# Tuning an antibody Fv against a ParE-like toxin

The target is a bacterial type II toxin-antitoxin system protein containing a ParE-like toxin domain.

Target sequence: MKTSFKRPFAQYVKKATKPLRLAIEDEVEMICETPEIGELKAGDLADVRVYKFRFNQQEYLIAYRSPTRNTPVEFMIIDFYQIGTHENFYDKLKQYLRHDKNPREI

Starting Fv, numbered sequentially along each chain: VH: EVQLVQSGAEVKKPGSSVKVSCKASGGTFKNYAASWVRQAPGQGLEWMGVIIFVSGTTNYAQKFQGRVTITADESTSTAYMELSSLRSEDTAVYYCARRRYNSVKDLSWGQGTLVTVSS VL: NFMLTQPHSVSESPGKTVTISCTRSSGDIEISSVQWYQQRPGSAPTTVIYEYRYRPSGVPDRFSGSIDSSSNSASLTISGLKTEDEADYYCQSNDEITYAMVFGGGTKLTVL

The two are predicted to dock like this:
């Protein structure tokens, strides 16, 4: 299982405190072990899943896409798009997905 | 598969309280949320409230705020719903439902508990 | 909060196809996944569709779910209707912040 961290996700992790960064790493590992754990979205967010976790009484959201069931293991990549709190999360995510010009990060 | 087993039917007088239990058999409430949903005779499903087990956070429907208390006992894998100041319109089947806190997967329903409020 | 609106009743003959709509009053249906429950008289609800379109194990493939983002609605479609499909059907989504389960008003399906 390979991972790709898009700029909004990576920048958020860089700015996070060490305790929060360690918590995010644990939840990313959970997503990699069970890619279907996040709630499936539709429409403009088709095939995006959003996984929620709590850290220090704050709820955080991770937006990602998982590979299809028929993808061979050697080509399985989970794309992590965004992490944040509820405020403006989906509006920012939709804007990123409409204007995403960056290649996948490995 | 998890089974949610609820306490038995109850007959109550107006003004009293009822406490319904919901035990997870073959599973747990860890990383889960438990909701309580009721259904009056001939009516639809009505959400009453939720407890998020990992944090103990509760949220109640405005209609029941002040009358409902939802609790959980992790040592017995049991959720509870207590409804006070009972009225005849509280006559309903009360269901518990369990789902993962961060997913809609693994939703399970209890068998229901009939609560009859009559004088 | 938001409301989910369903028709009160639908009816159709055995072997035919029925579609039950579920319209969300506010907020994007795309963000909070839609579940569908079947409830027979005297029984607890059971899941027939989760996450808009997926069937739990044991649910026949004649049950399908879809959404229409332009009308902010979801649909449950039952093809090859059987008399055993006669039941009440509820759509449901969670409130994204409070985790409230929001139910539609329910649809009585009659198979005649």
């Amino acid at each position: 299982m390979k991972t790709s961290f898009k700029r909004p996700f990576a920048q958020y992790v860089k700015k996070a405190t060490k305790p929060l960064r360690l918590a995010i790493e644990d939840e990313v590992e959970m997503i990699c072990e069970t890619p279907e754990i996040g709630e499936l979205k539709a429409g403009d967010l088709a095939d995006v899943r959003v996984y929620k976790f709590r850290f220090n009484q704050q709820e955080y959201l991770i937006a990602y896409r998982s590979p299809t069931r028929n993808t061979p293991v050697e080509f399985m990549i989970i794309d992590f798009y965004q992490i944040g709190t509820h405020e403006n999360f989906y509006d920012k995510l939709k804007q990123y997905l409409r204007h995403d010009k960056n290649p996948r990060e490995i | 598969e998890v089974q949610l087993v609820q306490s038995g039917a109850e007959v109550k007088k107006p003004g009293s309280s009822v406490k319904v239990s919901c035990k997870a058999s073959g599973g747990t409430f860890k990383n889960y949320a438990a909701s309580w949903v009721r259904q009056a005779p001939g009516q639809g499903l009505e959400w009453m409230g939720v407890i998020i087990f990992v944090s103990g956070t509760t949220n109640y429907a405005q209609k029941f705020q002040g009358r409902v208390t939802i609790t959980a006992d992790e040592s017995t894998s049991t959720a509870y719903m207590e409804l006070s100041s009972l009225r005849s319109e509280d006559t309903a089947v009360y269901y518990c439902a369990r789902r993962r806190y961060n997913s809609v997967k693994d939703l399970s329903w209890g068998q229901g508990t009939l609560v009859t409020v009559s004088s | 909060n938001f409301m989910l609106t369903q028709p009160h009743s639908v009816s159709e003959s055995p072997g035919k196809t029925v579609t039950i709509s579920c319209t969300r009053s506010s907020g994007d249906i795309e963000i909070s996944s839609v579940q569908w429950y079947q409830q027979r008289p005297g029984s607890a609800p059971t899941t027939v569709i989760y996450e808009y379109r997926y069937r739990p194990s044991g649910v026949p493939d004649r049950f399908s779910g879809s959404i229409d983002s332009s009308s902010n609605s979801a649909s449950l479609t039952i093809s090859g209707l059987k008399t055993e499909d006669e039941a009440d059907y509820y759509c449901q989504s969670n409130d994204e912040i409070t985790y409230a389960m929001v139910f539609g008003g329910g649809t009585k399906l009659t198979v005649l």

Every structure and outcome here is a computed prediction, not a measurement.

## Trial 1: light Y99F

Light Y99F, in CDR-L3, is predicted to impair binding relative to the starting design. The tyrosine rests against target K52 and E59 and hydrogen bonds to E59. Phenylalanine lacks the hydroxyl and only grazes E59. A wholly nonpolar ring may be a poor neighbor for these charged side chains. The starting design remains the current lead.

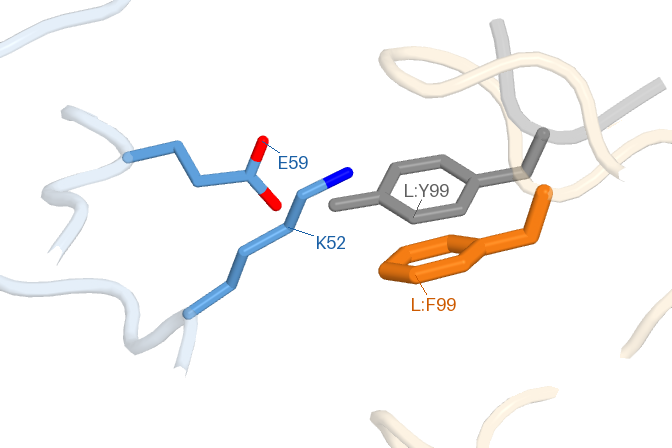
Light Y99F beside target K52 and E59, with the old side chain gray, the new one orange and target residues blue. Each close-up shows one of several predicted models, with close polar atoms joined by dashes; the text goes by what most predictions agree on, which may be fewer bonds.

## Trial 2: light E30I/E96W/Y99K

With light E30I/E96W/Y99K, predicted binding is much weaker. The variant cannot be placed reliably, so only the old contacts offer clues. Light E30 in CDR-L1 forms a salt bridge with target K94, and light E96 in CDR-L3 pairs with target K41 and K52. Removing both acids while adding a lysine near target K52 plausibly spoils the charge match.

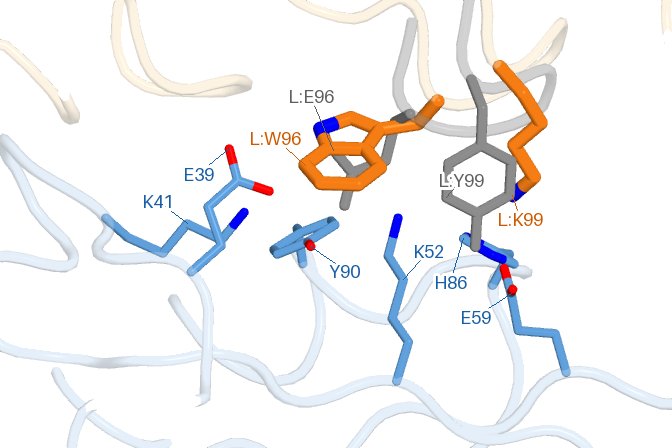
Light E96W/Y99K overlaid on the earlier pose, near target K41, K52 and E59.

## Trial 3: heavy Y101N/N102I, light I31T

Heavy Y101N/N102I with light I31T is expected to be a far weaker binder. In the current lead's CDR-H3, heavy Y101 hydrogen bonds to target E59, and heavy N102 to the backbone of target K52. Light I31 in CDR-L1 lies against target Y90. Isoleucine has no side-chain amide to offer, and threonine has less nonpolar surface, but without a dependable pose the cause stays open.

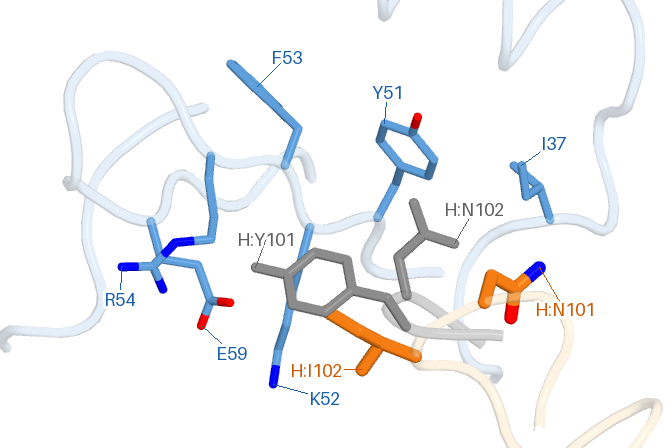
Heavy Y101N/N102I overlaid on the earlier pose, near target Y51, K52 and E59.

## Trial 4: light Y99N

Light Y99N leaves predicted binding about unchanged and is not kept. The short asparagine only brushes target K52 and E59, giving up the tyrosine's packing and hydrogen bond. That bond therefore looks dispensable, and the phenylalanine result may have more to do with polarity.

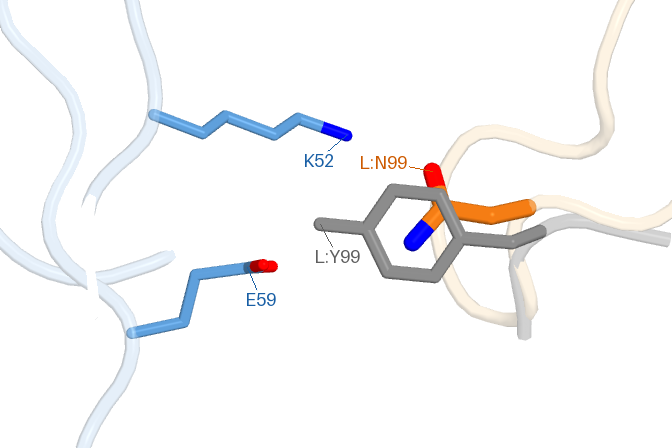
Light Y99N beside target K52 and E59.

## Trial 5: heavy K105A, light E96D/Y99D

The predicted effect of heavy K105A with light E96D/Y99D is neutral, so the current lead stays. The alanine in CDR-H3 removes a salt bridge to target E36, and light D99 makes no lasting contact. The shorter light D96 loses its pairing with target K41, yet keeps the salt bridge to K52 and the hydrogen bond to Y90. Either acid seems workable there.

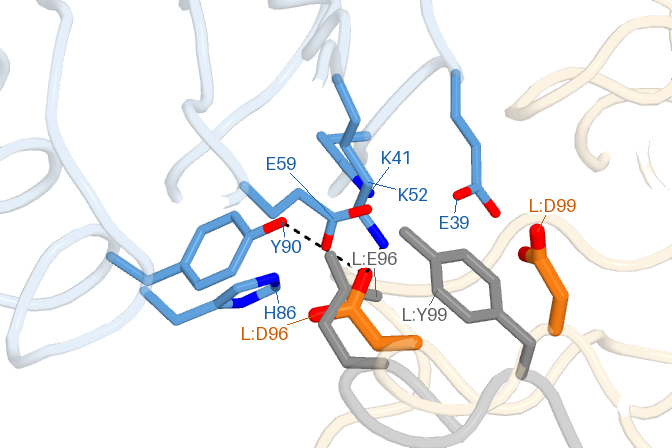
Light E96D/Y99D with target K41, K52, E59 and Y90.

## Trial 6: light S33D

Light S33D, in CDR-L1, is predicted to impair binding severely. The serine sits against target E39 and hydrogen bonds to it through both backbone and side chain. Aspartate stays in contact but loses those bonds, and light Y52 also slips off target K41. The likely problem is that a hydroxyl donor has become a negative charge facing another negative charge.

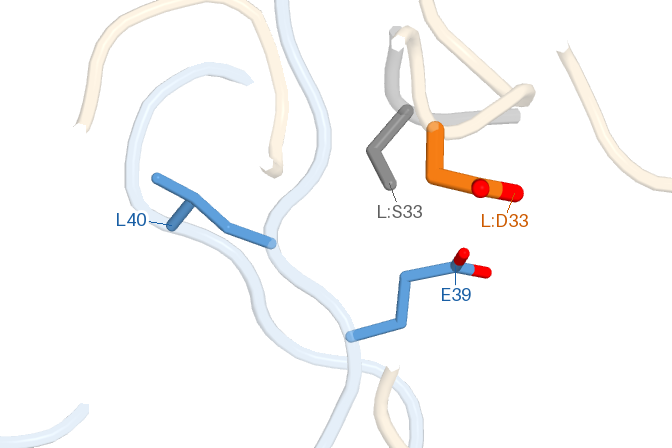
Light S33D beside target E39 and L40.

## Trial 7: heavy S55G/Y101T, light Y52F

Combining heavy S55G/Y101T with light Y52F makes little predicted difference, and none is retained. Heavy S55 in CDR-H2 only skims target R54, so glycine has little to lose. Heavy T101 drops the hydrogen bond to target E59. In CDR-L2, light F52 still covers target K41 and A42 and adds L40, suggesting that the ring matters more than its hydroxyl, although gains and losses could be cancelling.

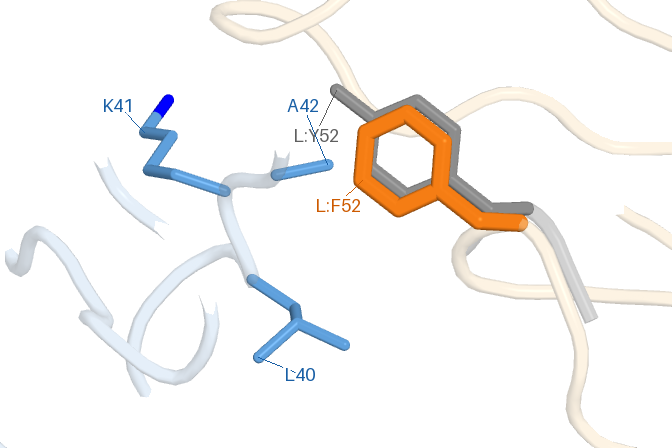
Light Y52F against target L40, K41 and A42.

## Trial 8: light Y54K/E96D/Y99D

Light Y54K/E96D/Y99D is expected to bind about as well as the current lead, which stays in place. Light Y54 in CDR-L2 leans on target L40, whereas lysine brings a positive charge near target R49. Light D96 preserves the glutamate's contacts, and light D99 disengages. The contacts do not explain why the unfavorable-looking lysine is tolerated.

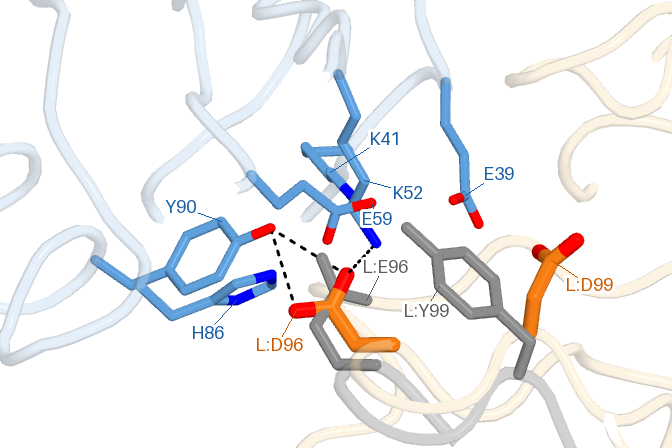
Light E96D/Y99D among target E39, K41, K52 and E59.

## Trial 9: heavy S103I, light D28Y/I31W

Heavy S103I with light D28Y/I31W has a strongly negative predicted effect, and no trustworthy pose emerges. Heavy S103 makes only glancing contact with target I37. In CDR-L1, tyrosine cannot reproduce the salt bridge from light D28 to target K94, and tryptophan may be too large where light I31 meets target Y90. Any of these mutations could contribute.

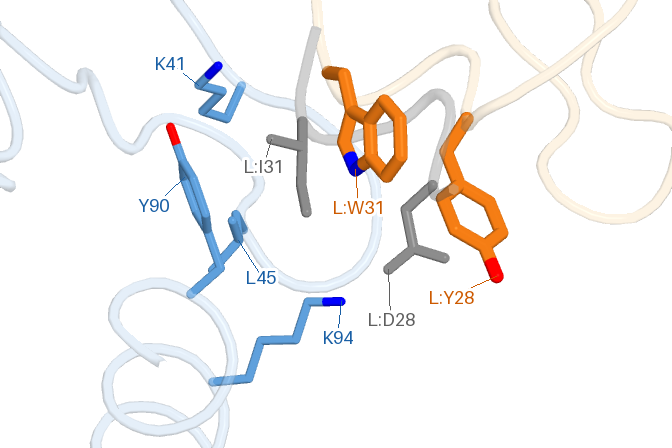
Light D28Y/I31W overlaid on the earlier pose, near target K41, Y90 and K94.

## Trial 10: heavy V54I, light E30D/Y99D

Predicted binding holds level with heavy V54I and light E30D/Y99D, so they are set aside. Heavy position 54 in CDR-H2 has no stable contact either way. Light D30 keeps the backbone hydrogen bond to target A42 and the packing on A42 and G43, while losing both the attraction to K94 and the close approach to acidic D44. Light D99 pairs with target K52 but sits near E59. At both light positions, the charge effects may offset each other.

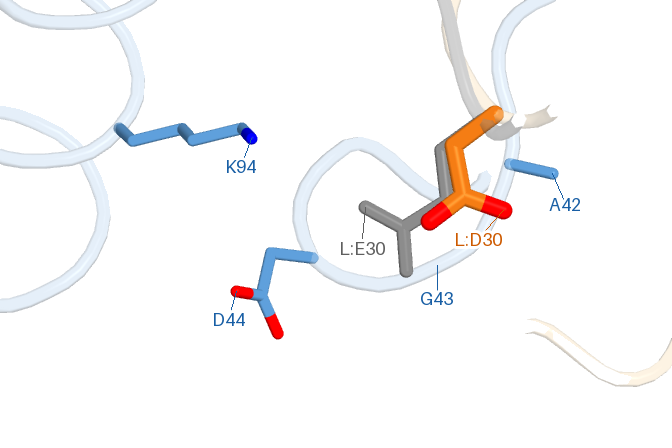
Light E30D with target A42, G43, D44 and K94.

## Trial 11: light E30G/E96D/Y99N

Light E30G/E96D/Y99N is predicted to improve binding and becomes the current lead. Light G30 retains the backbone bond to target A42, shedding the packing, the salt bridge to K94 and the like-charge approach to D44. Light D96 keeps its salt bridges to target K41 and K52 and adds a hydrogen bond to H86. Light N99 has no persistent contact, while light S33 gains a bond to the backbone of target L40.

Glycine's flexibility may help CDR-L1 settle, and the shorter acid may suit the spot by target H86. Light Y99N alone is neutral, but the gain cannot be assigned to one mutation.

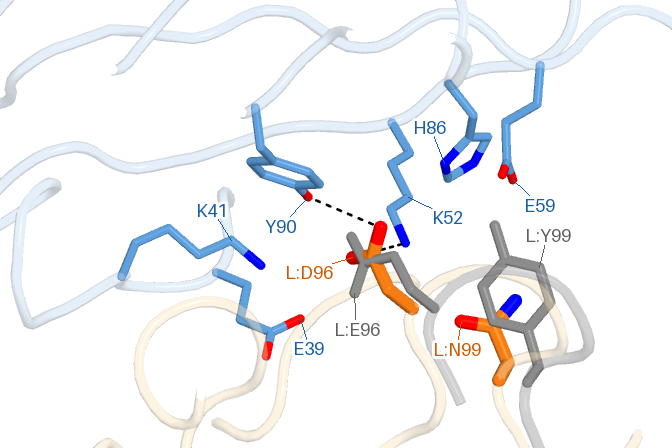
Light E96D/Y99N with target K41, K52, E59, H86 and Y90.

## Trial 12: light E51M

Light E51M, in CDR-L2, makes predicted binding far weaker than the current lead's. The glutamate lies along target L40 and forms a salt bridge with R49. Methionine has similar reach but no charge, and the variant has no well-defined placement. Nonpolar contact alone apparently cannot replace this ion pair.

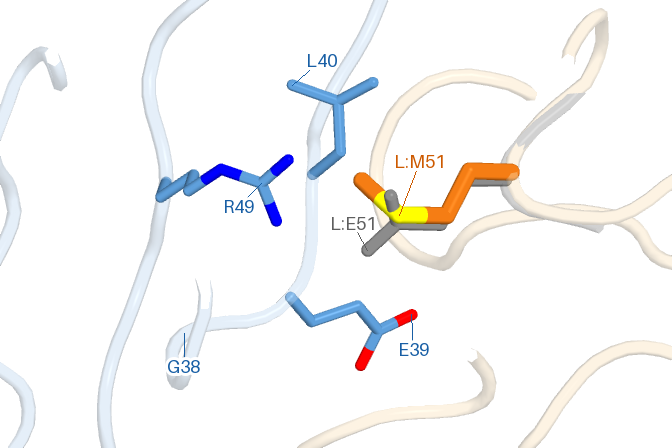
Light E51M overlaid on the earlier pose, near target L40 and R49.

## Trial 13: heavy N102F, light I31W/S33R

Heavy N102F with light I31W/S33R is expected to be a much weaker binder. All three original residues hydrogen bond to the target: heavy N102 to K52, light I31 to K41, and light S33 to E39 and L40. Each replacement is considerably larger and may hold the loops away from these strand residues. The new pose is too uncertain to confirm that.

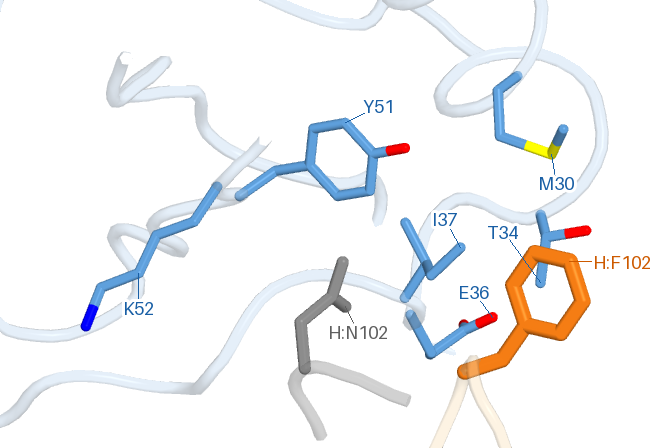
Heavy N102F overlaid on the earlier pose, near target I37, Y51 and K52.

## Trial 14: light S32N

The predicted effect of light S32N, in CDR-L1, is positive, and it joins the current lead. Serine scarcely reaches target E39 and K41, whereas the longer asparagine hydrogen bonds to E39. Its amide can donate to the carboxylate without adding negative charge. This probably accounts for the gain, which comes even though light D96 loses its salt bridge to target K41.

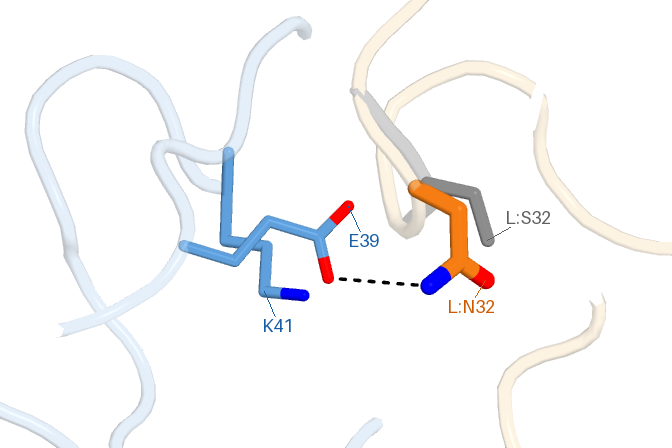
Light S32N beside target E39 and K41.

## Trial 15: light N32D/P56A/D96E

Light N32D/P56A/D96E brings no clear change in predicted binding and is not adopted. Light D32 replaces the hydrogen bond to target E39 with a like-charge approach, while light position 56 in CDR-L2 stays off the interface. Light E96 pairs with target K41 instead of K52 and adds packing on L61 and H86. That packing, along with a new bond from light N99 to target K52, may compensate for the extra acid.

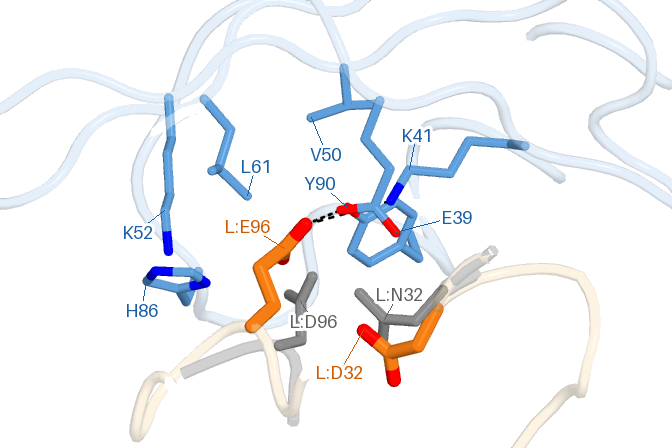
Light N32D/D96E with target E39, K41, K52, L61 and H86.

## Trial 16: light E51R

Light E51R is predicted to impair binding greatly. It puts a positive charge where glutamate pairs with target R49, and no convincing complex results. Repulsion may add to the damage, but since neutral methionine also fares badly, the simplest reading is that this position needs its acid.

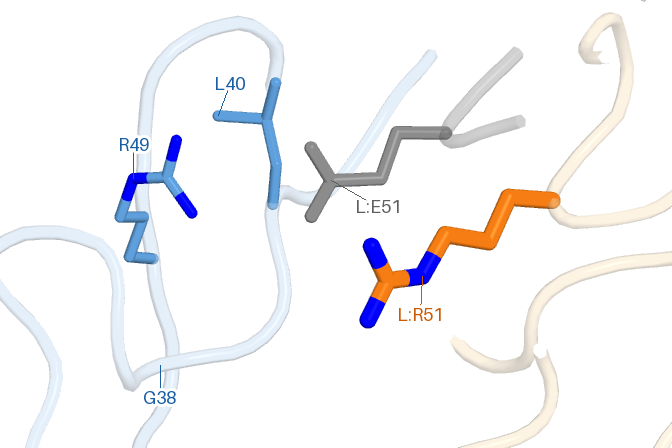
Light E51R overlaid on the earlier pose, near target G38, L40 and R49.

## Trial 17: heavy R99Q/S103N/V104S

With heavy R99Q/S103N/V104S, all in CDR-H3, predicted binding is stronger, and this becomes the current lead. Where serine only grazes target I37, heavy N103 hydrogen bonds to its backbone and rests against target E39. Heavy S104 just reaches target E39, and heavy position 99 has no stable contact before or after.

The neighbors rearrange too. Light S33 bonds to target E39 through its side chain instead of its backbone, and light N99 bonds to target K52. Light N32 loses its bond to target E39, and heavy K105 its salt bridge to target E36. Heavy N103 is the most visible candidate for the gain, but it is not tested alone.

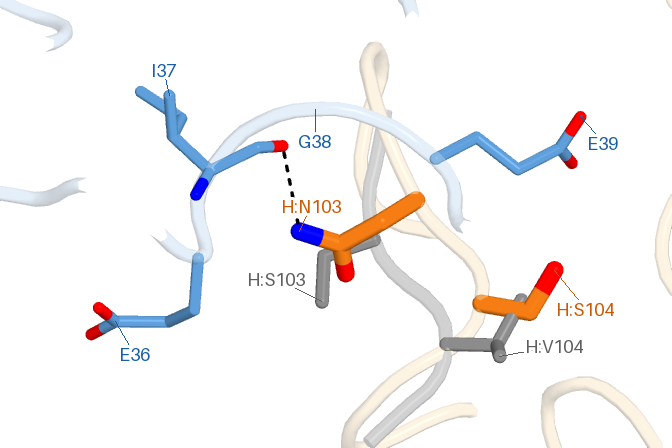
Heavy S103N/V104S along target E36, I37, G38 and E39.

## Trial 18: heavy N102I, light Y52W/Y54K

Heavy N102I with light Y52W/Y54K has a large negative predicted effect. Heavy I102 still touches target Y51 and K52, but loses the contact with I37 and the hydrogen bonds to the backbones of E39 and K52. Light W52 spreads onto target L40, while light K54 and E51 lose their packing there and light S33 lets go of target E39. Heavy K105 also ends up near the like-charged target R49. Losing the asparagine is a plausible cause, though crowding by tryptophan could contribute.

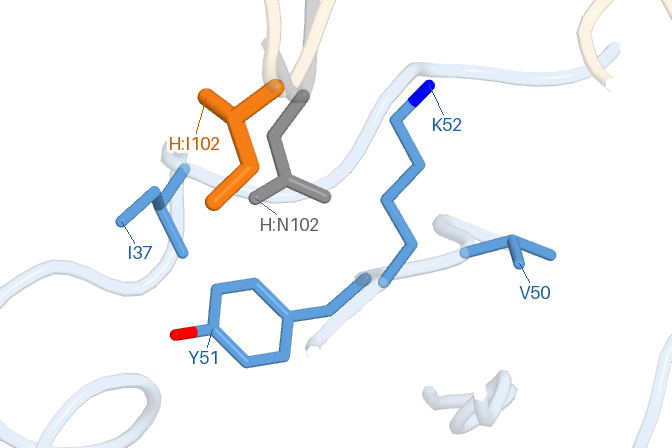
Heavy N102I with target I37, V50, Y51 and K52.

## The final design and what this target wants

The best design comes from trial 17 and is expected to be a far stronger binder than the start. It carries heavy R99Q/S103N/V104S and light E30G/S32N/E96D/Y99N.

Final sequence: VH: EVQLVQSGAEVKKPGSSVKVSCKASGGTFKNYAASWVRQAPGQGLEWMGVIIFVSGTTNYAQKFQGRVTITADESTSTAYMELSSLRSEDTAVYYCARQRYNNSKDLSWGQGTLVTVSS VL: NFMLTQPHSVSESPGKTVTISCTRSSGDIGINSVQWYQQRPGSAPTTVIYEYRYRPSGVPDRFSGSIDSSSNSASLTISGLKTEDEADYYCQSNDDITNAMVFGGGTKLTVL

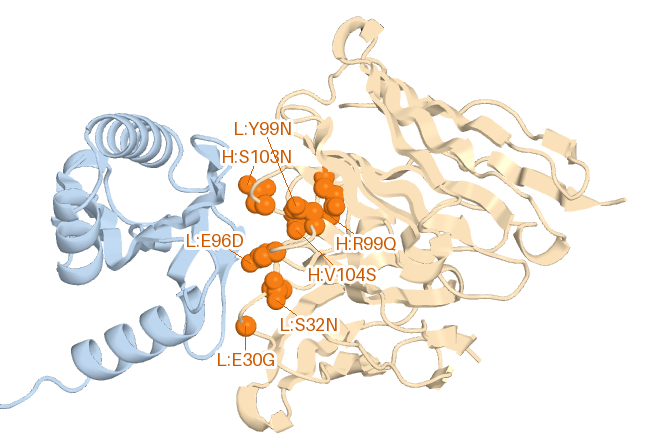
The whole final complex, with the target pale blue, the binder pale orange and side chains that differ from the start as orange spheres.

The predictions favor compact, neutral hydrogen-bonding residues around target I37, E39 and K52. Serine at light 33 and asparagine at light 32 have support from single mutations, although the latter's bond to target E39 does not persist in the final model. Asparagines at heavy 102 and 103 engage the target backbone, with evidence only from combined mutations.

They also favor acids in specific places: most clearly light E51 opposite target R49, then either aspartate or glutamate at light 96 near target K52 and Y90, and probably light D28 opposite target K94. Light 30 bonds to target A42 through its backbone, so glycine suffices. Nonpolar contact comes from light I31 on target Y90, light I97 on target H86, and a tyrosine or phenylalanine at light 52 over target K41 and A42. Light 99 accepts tyrosine or a small polar residue.

The predictions argue against removing the acid at light 51, putting one at light 33, or using phenylalanine at light 99. Every combination that makes heavy 102 hydrophobic or replaces light I31 is also predicted to bind far more weakly, so both are best left alone.